The target is the transcriptional activator HlyU from Rhodobacterales.

Target sequence: MSWLGKFFGGGKSERGDSAPAEAASVEHKGHRITPTPQAEGKTYRLAARIERDGKVHTLIRADTFTDPQEASQAAIAKARQVIDEQGASLYG

Starting antibody Fv, with heavy (HC) and light (LC) chains each numbered sequentially: VH: EVQLVESGGGLVQPGGSLRLSCAASGFTFSEYSMNWVRQAPGKGLEWVSWIMSSSGITYYADSVKGRFTISRDNAKNSLSLQMNSLRDEDTAVYYCARPKGYSASKGLGVWGQGTTVTVSS VL: DIQMTQSPSSVSASVGDRVTITCRASQGIGNYLAWYQQKPGKAPKFLIYAASNLQSGVPSRFSGSGSGTDFTLTISSLQPEDFATYYCLQTDVISYTFGGGTKVEIK

Folding the sequences together gives this model.
């Protein structure tokens, strides 16, 4: 319900609809964060891929969620924290 | 009743090998990640290793990397720790431990009573 | 690796005393912290998860608080059965890290 009002107001939208390929990815301080929640039984493990300049960091945490969207949002939040604390040193 | 029972501890010389086992009962073993935790005499608790519920991913403490191998057999409800190239500092009580829930983030809620490994010349 | 600094390493206390134990993480761990009680010769007993949630069967005199890097376990009125060693455990990163422990002794 809440999204449709904004989408409906697209008098300026001349773009054709494309798959929201970047809907799950965000950028933070030059790093691309892609949540990759991992199904484990009835839950999804907090996980993300963090990328910059061809380097990749795989982030996996102990927490799990029943809702994969919550797992993805938690993964993005944790990835931002790791980038803030470690910067480029997170790549090893 | 949820229960973990460790076995396979004993006396071994430095450089030797030992295989620990943990029998799980009272819960669906294949749905939980599993851990080994140890405690040297008079010392604190030290996490040793973790294995994913499906056995695809493992993690190790730096102190045991390359020497210890965690594995599981979900059909037999069994967790194992293969310990090679044992050193005096590996002397400890070894605990098998399961998370409180499916998420490992809620702490180690179920513990066995431990099995003692003594590495001594 | 996340370092967990637990203090004090020991405390002498009397029955009825309020006892406070702290843990500090080397980086933010949200509320992903657990507390354990251990008596000699026994496996650790699970007390608290997610920083502040009491495990079933744990007396209400135990409480936990904190988030981020600073965490506290409090025993509001120490009982004879509470003389033990207490450990915190960070549960944010799978390579778990225990604090060094706090021994609570009879004064």
């Amino acid at each position: 319900m809440s999204w449709l009002g904004k989408f409906f107001g697209g008098g300026k939208s001349e773009r054709g609809d494309s798959a929201p390929a970047e809907a799950a990815s965000v950028e933070h301080k030059g790093h691309r964060i892609t949540p990759t929640p991992q199904a484990e039984g009835k839950t999804y493990r907090l996980a993300a891929r963090i990328e910059r300049d061809g380097k990749v960091h795989t982030l996996i945490r102990a927490d799990t969620f029943t809702d994969p969207q919550e797992a993805s949002q938690a993964a993005i939040a944790k990835a931002r924290q790791v980038i803030d604390e470690q910067g480029a040193s997170l790549y090893g | 009743e949820v229960q973990l029972v460790e076995s396979g501890g004993g006396l071994v010389q430095p450089g030797g090998s030992l295989r620990l086992s943990c029998a799980a009962s009272g819960f669906t073993f294949s749905e939980y990640s599993m851990n080994w935790v140890r405690q040297a005499p008079g010392k604190g608790l030290e996490w040793v290793s973790w294995i994913m519920s499906s056995s695809g991913i493992t993690y190790y403490a730096d102190s045991v990397k390359g020497r210890f191998t965690i594995s599981r057999d979900n059909a037999k409800n069994s967790l194992s720790l293969q310990m090679n190239s044992l050193r005096d500092e590996d002397t400890a009580v070894y605990y098998c431990a399961r998370p409180k829930g499916y998420s490992a983030s809620k702490g180690l809620g179920v513990w066995g009573q431990g099995t003692t490994v003594t590495v001594s010349s | 690796d996340i370092q967990m600094t637990q203090s004090p390493s020991s405390v002498s206390a009397s029955v009825g005393d309020r006892v406070t134990i702290t843990c500090r993480a080397s980086q933010g761990i949200g509320n992903y912290l657990a507390w354990y009680q251990q008596k000699p010769g026994k496996a650790p007993k699970f007390l608290i998860y997610a920083a502040s949630n009491l495990q079933s069967g744990v007396p209400s005199r135990f409480s936990g608080s904190g988030s981020g890097t600073d965490f506290t376990l409090t025993i509001s009125s120490l009982q004879p059965e509470d003389f033990a060693t207490y450990y915190c455990l960070q549960t944010d990163v799978i390579s778990y890290t225990f604090g060094g422990g706090t021994k609570v002794e009879i004064k």

All structures and binding changes here are computed predictions, not laboratory measurements.

The first mutant combines HC S105->F, LC Q27->D and LC D92->W, and predicted binding suffers relative to the starting design, the initial reference. There, HC S105 in CDR-H3 hydrogen-bonds to target D63, LC D92 in CDR-L3 forms salt bridges with target R61 and K78, and LC Q27 grazes target E85 and Q86. The aromatic replacements cannot make those side-chain bonds, but the mutant has no reliable pose, and the effects cannot be separated.

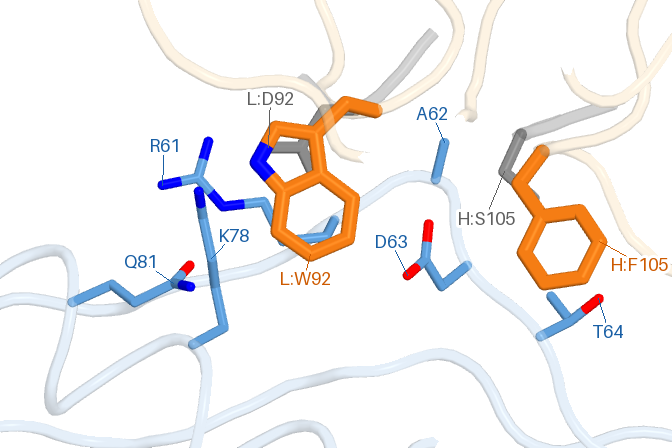
LC D92->W and HC S105->F near target R61, D63 and K78, with old side chains gray, new ones orange and target residues blue. Only one of the repeated predictions is pictured each time, with dashes for its possible hydrogen bonds; the text follows the consensus of the predictions, so the two can differ.

Think of LC D92->W alone as a downgrade to predicted binding. A bulky neutral ring replaces the carboxylate that pairs with target R61 and K78, and the complex becomes uncertain. This mutation is enough to do harm, plausibly through lost charge pairing or crowding.

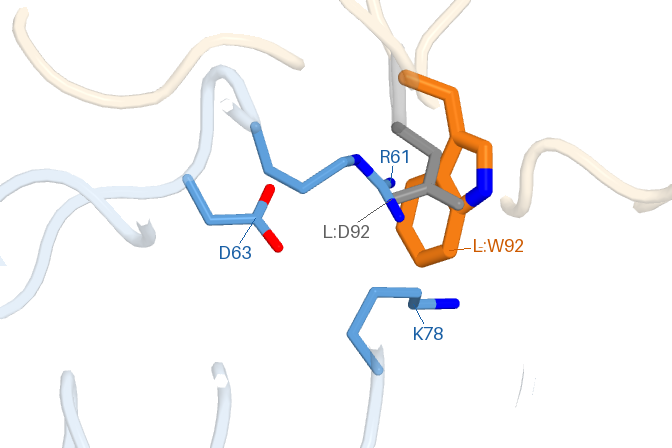
LC D92->W beside target R61, D63 and K78.

With LC T91->D, D92->M and I94->D set against the reference, the predicted advantage goes to the reference. LC T91 originally just brushes target A62, while LC I94 rests against target R61 and A62. The new contacts are unclear, but nearby acids apparently do not make up for removing the LC D92 charge and the isoleucine's hydrophobic surface.

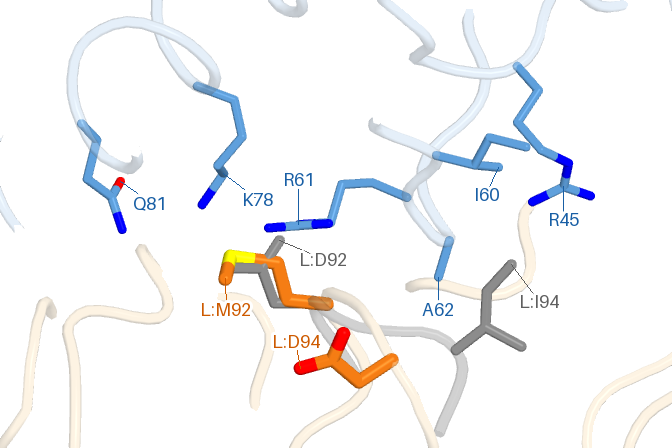
LC I94->D and D92->M overlaid on the reference pose, near target R45, R61, A62 and K78.

For HC S103->V with LC D92->Q and V93->F, computed affinity is lower than the reference's. HC S103 hydrogen-bonds to target D63 and the backbone of A62 and T64, and valine has no hydroxyl to offer. LC V93 lies against target R61. With the LC D92 charge also gone and no dependable pose, the phenylalanine cannot be judged separately.

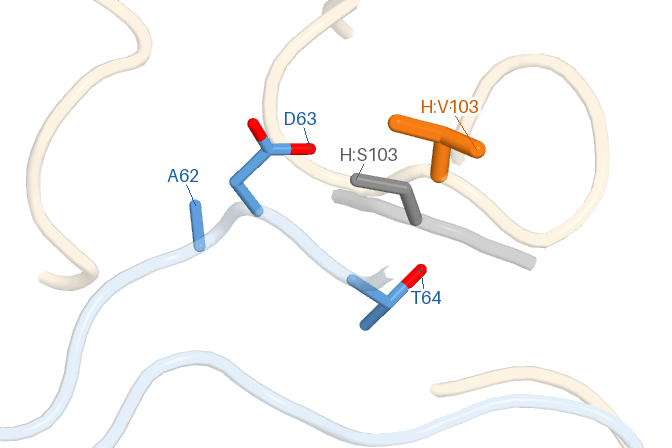
HC S103->V overlaid on the reference pose, near target A62, D63 and T64.

The LC G28->P mutant is expected to bind the target worse. The backbone of this CDR-L1 glycine hydrogen-bonds to target Q81. Proline restricts the backbone and removes its amide hydrogen, either of which could disturb that contact, though the mutant's placement is too uncertain to tell.

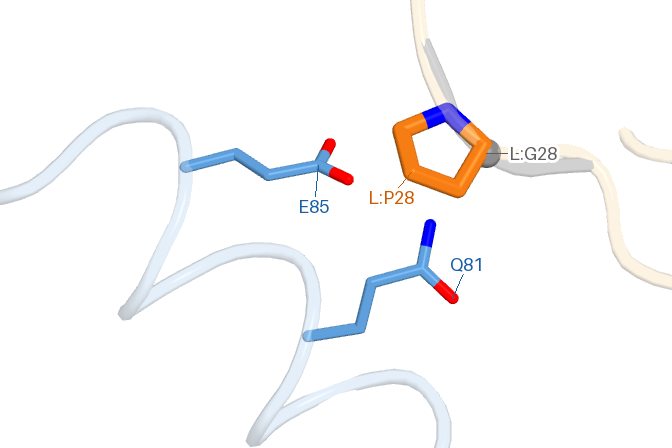
LC G28->P on the reference pose, beside target Q81 and E85.

As for HC S103->F, HC S105->E and LC Y32->F, modelled binding suffers. In the reference, each of these residues hydrogen-bonds to target D63. The mutations strip away their hydroxyls and bring a negative charge near that acid. No trustworthy pose emerges, plausibly because target D63 loses its polar partners.

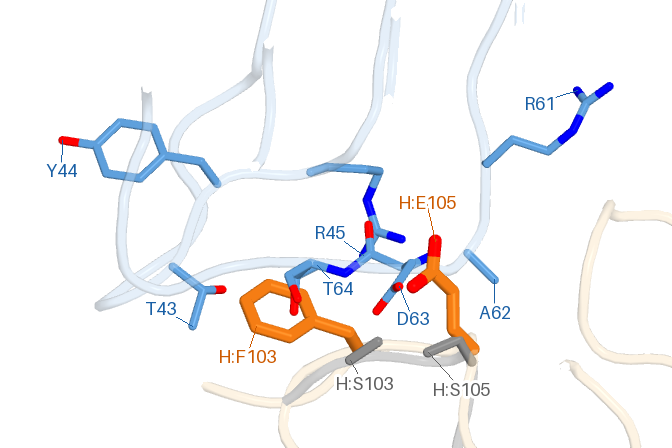
HC S103->F and S105->E on the reference pose, near target A62, D63 and T64.

Think of HC A104->I as a predicted downgrade. The alanine sits against target A62, and their backbones share a hydrogen bond. A larger, branched side chain may prevent so close an approach, although the mutant's own contacts are unresolved.

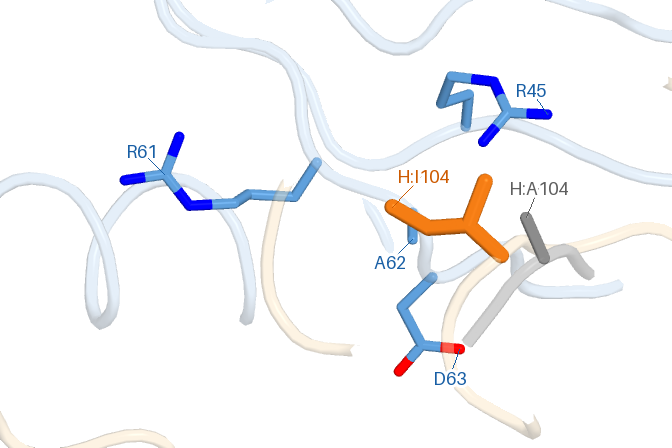
HC A104->I on the reference pose, near target R45, R61, A62 and D63.

Between HC S103->D and the reference, the prediction favors the reference. A hydroxyl bonded to target D63 gives way to a carboxylate, and the binder is no longer placed with confidence. Repulsion between the acids and loss of a hydrogen-bond donor are likely causes.

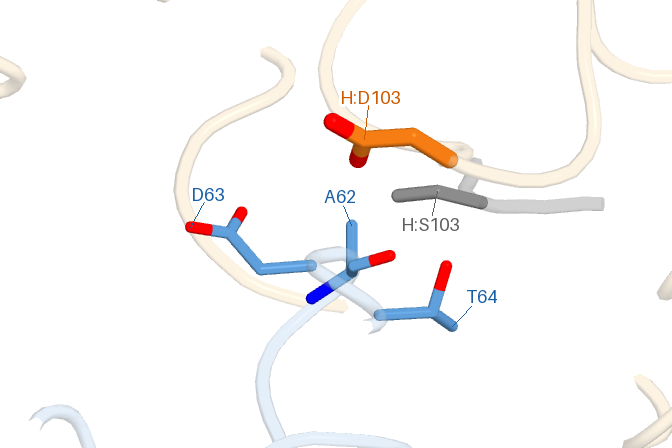
HC S103->D beside target A62, D63 and T64.

For HC A104->P with LC D92->Q and Y96->R, predicted affinity is lower. Proline may disrupt the backbone pairing of HC A104 with target A62, and glutamine cannot form the salt bridges of LC D92. LC Y96 only skims target A62 in the reference. Without a credible pose, no single mutation takes the blame.

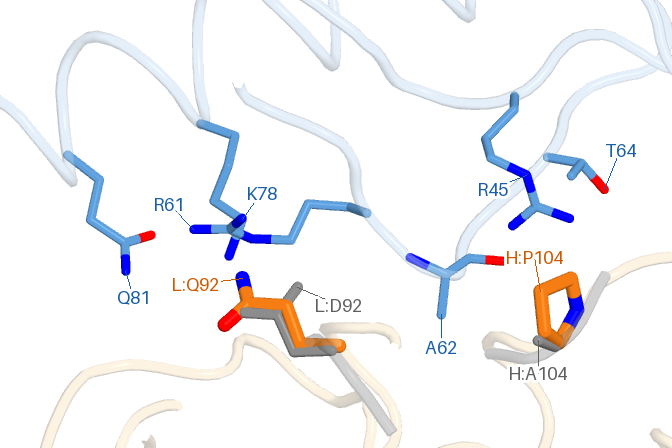
LC D92->Q and HC A104->P on the reference pose, near target R61, A62 and K78.

The mutant carrying HC S105->W, LC Q27->E and LC D92->W is predicted to bind worse. Its pose is unsettled, and it includes the LC tryptophan already unfavorable alone. Losing the HC S105 hydroxyl at target D63, or adding an acid near target E85, may cost something further.

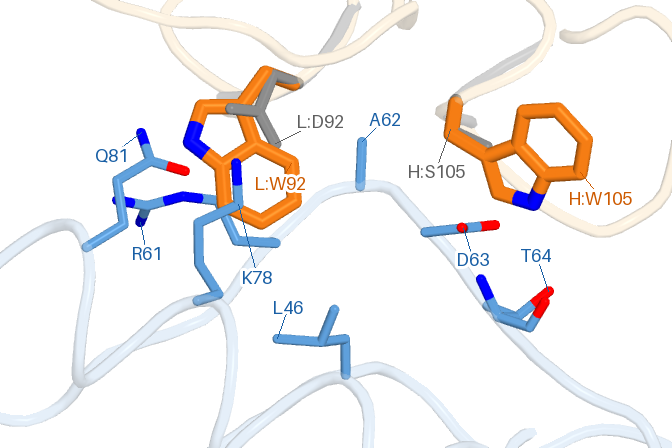
LC D92->W and HC S105->W on the reference pose, near target R61, D63 and K78.

On the matter of LC D92->Q alone, predicted binding suffers. Glutamine is polar but longer and uncharged, and yields no reliable complex. Since it fares poorly as tryptophan does, the charge pairing with target R61 and K78 is probably what matters.

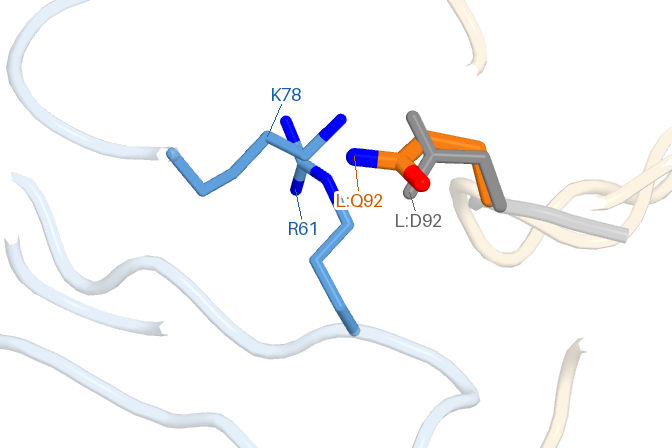
LC D92->Q overlaid on the reference pose, beside target R61 and K78.

Think of LC V93->Y as a large upgrade to predicted binding. Valine only leans on target R61, whereas tyrosine keeps that packing and adds a hydrogen bond. A ring with a polar tip plausibly suits arginine's flat, donor-rich end. Elsewhere, LC I94 gains contact with target R45, while target A62 loses its packing with HC A104 and its backbone bond to HC S105. This mutant becomes the reference.

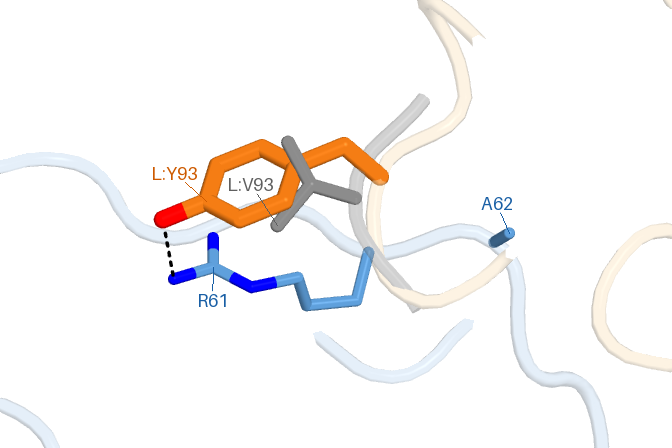
LC V93->Y beside target R61 and A62.

With LC D92->Q set against this new reference, the predicted advantage goes to the reference by a wide margin. The charge facing target R61 and K78 is again removed, and the pose is again uncertain. LC Y93 apparently cannot stand in for its neighbor's salt bridges.

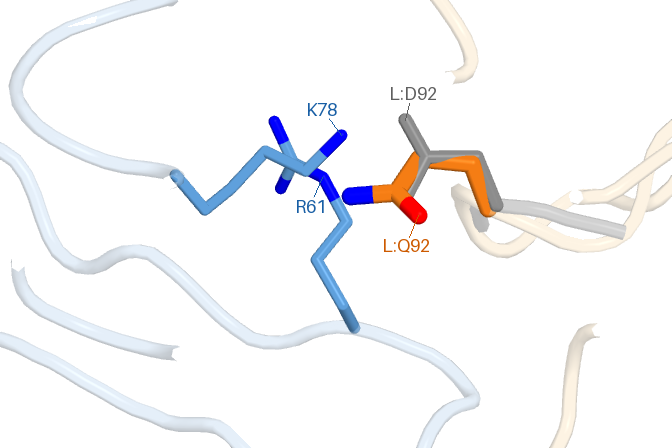
LC D92->Q laid onto the reference pose, with target R61 and K78.

For LC T91->F, computed affinity is similar to the reference's. Either side chain only grazes target A62, suggesting that this position contributes little directly. LC Y96 gains packing against target A62, while LC G28 loses its backbone bond to target Q81. The mutation is not kept.

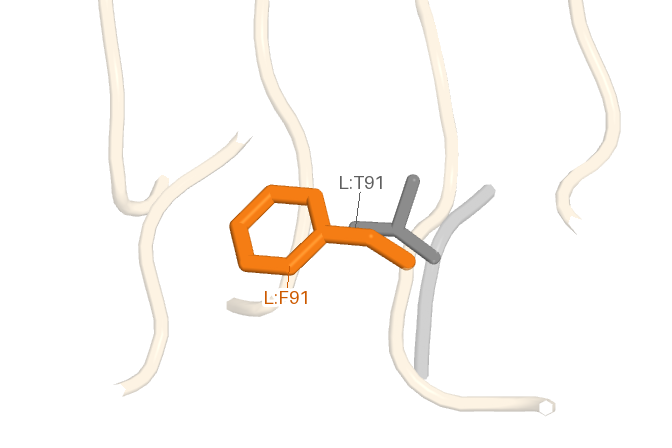
LC T91->F, with no target residue close enough to draw.

The mutant with HC S103->Y, HC S105->M and LC I94->V is expected to bind far worse. HC Y103 lies against target T64 and F65, and HC M105 against target D63, but the serines' hydrogen bonds to D63 and the T64 backbone vanish. LC V94 still reaches target A62 but not R45. HC Y102 gains a backbone bond to target T64 and HC A104 regains packing with target A62, yet these seem a poor trade for the bonds around D63.

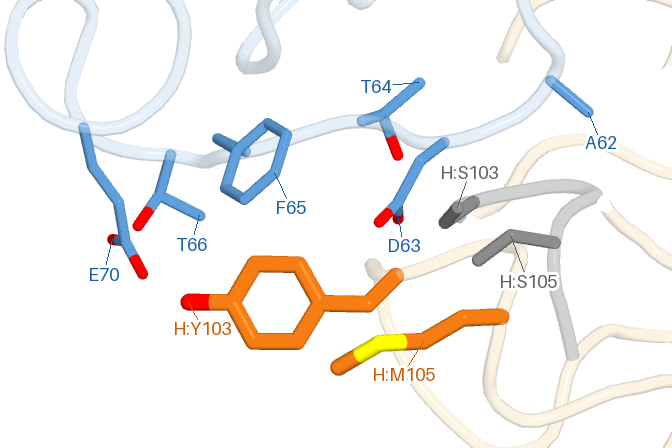
HC S103->Y and S105->M near target A62, D63, T64 and F65.

As for HC M52->R, predicted binding improves. In CDR-H2, both methionine and arginine rest against target E40, so the contacts alone do not explain the gain. A positive charge beside that acid may help. This mutant, still carrying LC Y93, becomes the reference.

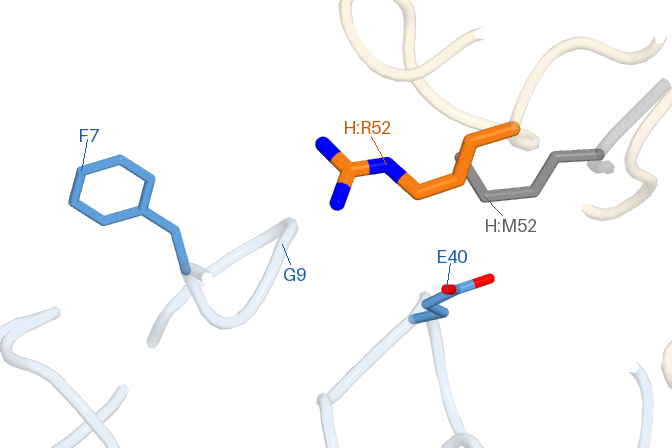
HC M52->R near target F7, G9 and E40.

Think of HC S54->N, HC Y102->K and LC Y96->Q together as a predicted upgrade. HC N54 brushes target D17 and E40, where serine had no lasting contact. HC K102 only skims target T64, as the tyrosine does in the reference, and LC position 96 has no stable contact before or after. HC S103 loses a bond to the backbone of target A62. These contacts do not explain the gain or single out a mutation, and all three are kept.

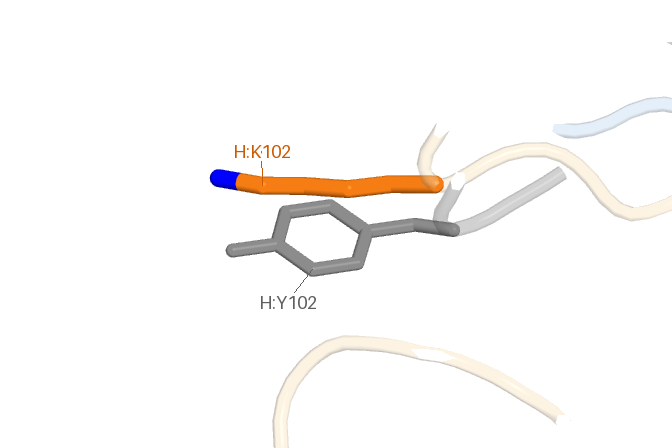
HC Y102->K, with no target residue near enough to draw.

This last mutant is the best design, predicted to bind far better than the start, with a confidently modelled interface. It carries HC M52->R, S54->N and Y102->K, plus LC V93->Y and Y96->Q.

Final sequence: VH: EVQLVESGGGLVQPGGSLRLSCAASGFTFSEYSMNWVRQAPGKGLEWVSWIRSNSGITYYADSVKGRFTISRDNAKNSLSLQMNSLRDEDTAVYYCARPKGKSASKGLGVWGQGTTVTVSS VL: DIQMTQSPSSVSASVGDRVTITCRASQGIGNYLAWYQQKPGKAPKFLIYAASNLQSGVPSRFSGSGSGTDFTLTISSLQPEDFATYYCLQTDYISQTFGGGTKVEIK

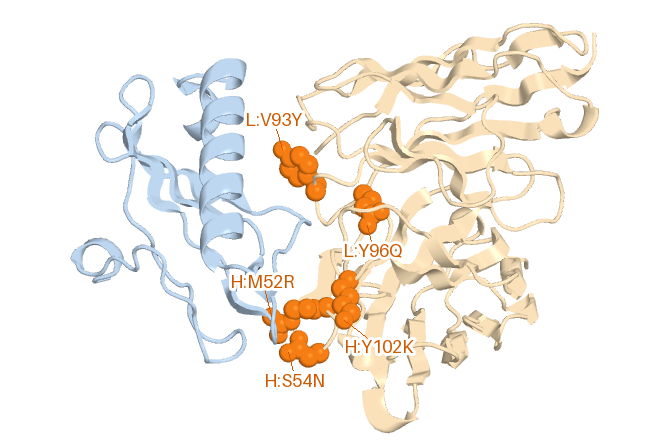
The whole final complex, with the target pale blue, the binder pale orange and side chains that differ from the start as orange spheres.

The predictions favor a binder built around target R61 through T64. LC 92 is best left as aspartate, pairing with target R61 and K78 and bonding backbone to backbone with A62. Tyrosine at LC 93 both packs against and hydrogen-bonds to target R61, while hydrophobic LC I94 covers target R45, R61 and A62. Target D63 is served by the hydroxyls of HC S103, HC S105 and LC Y32.

Around that core, HC W50 rests on target R45, and the LC G28 backbone bonds to target Q81 and E85. Arginine is favored at HC 52: in the final model it forms a salt bridge with target D17 and lies against target E40, which also hydrogen-bonds to HC S53.

The predictions argue against neutralizing LC D92, or placing an acid at HC 103, isoleucine at HC 104 or proline at LC 28. Bulky replacements for HC S103 and S105 also fare poorly, though they appear only alongside other mutations.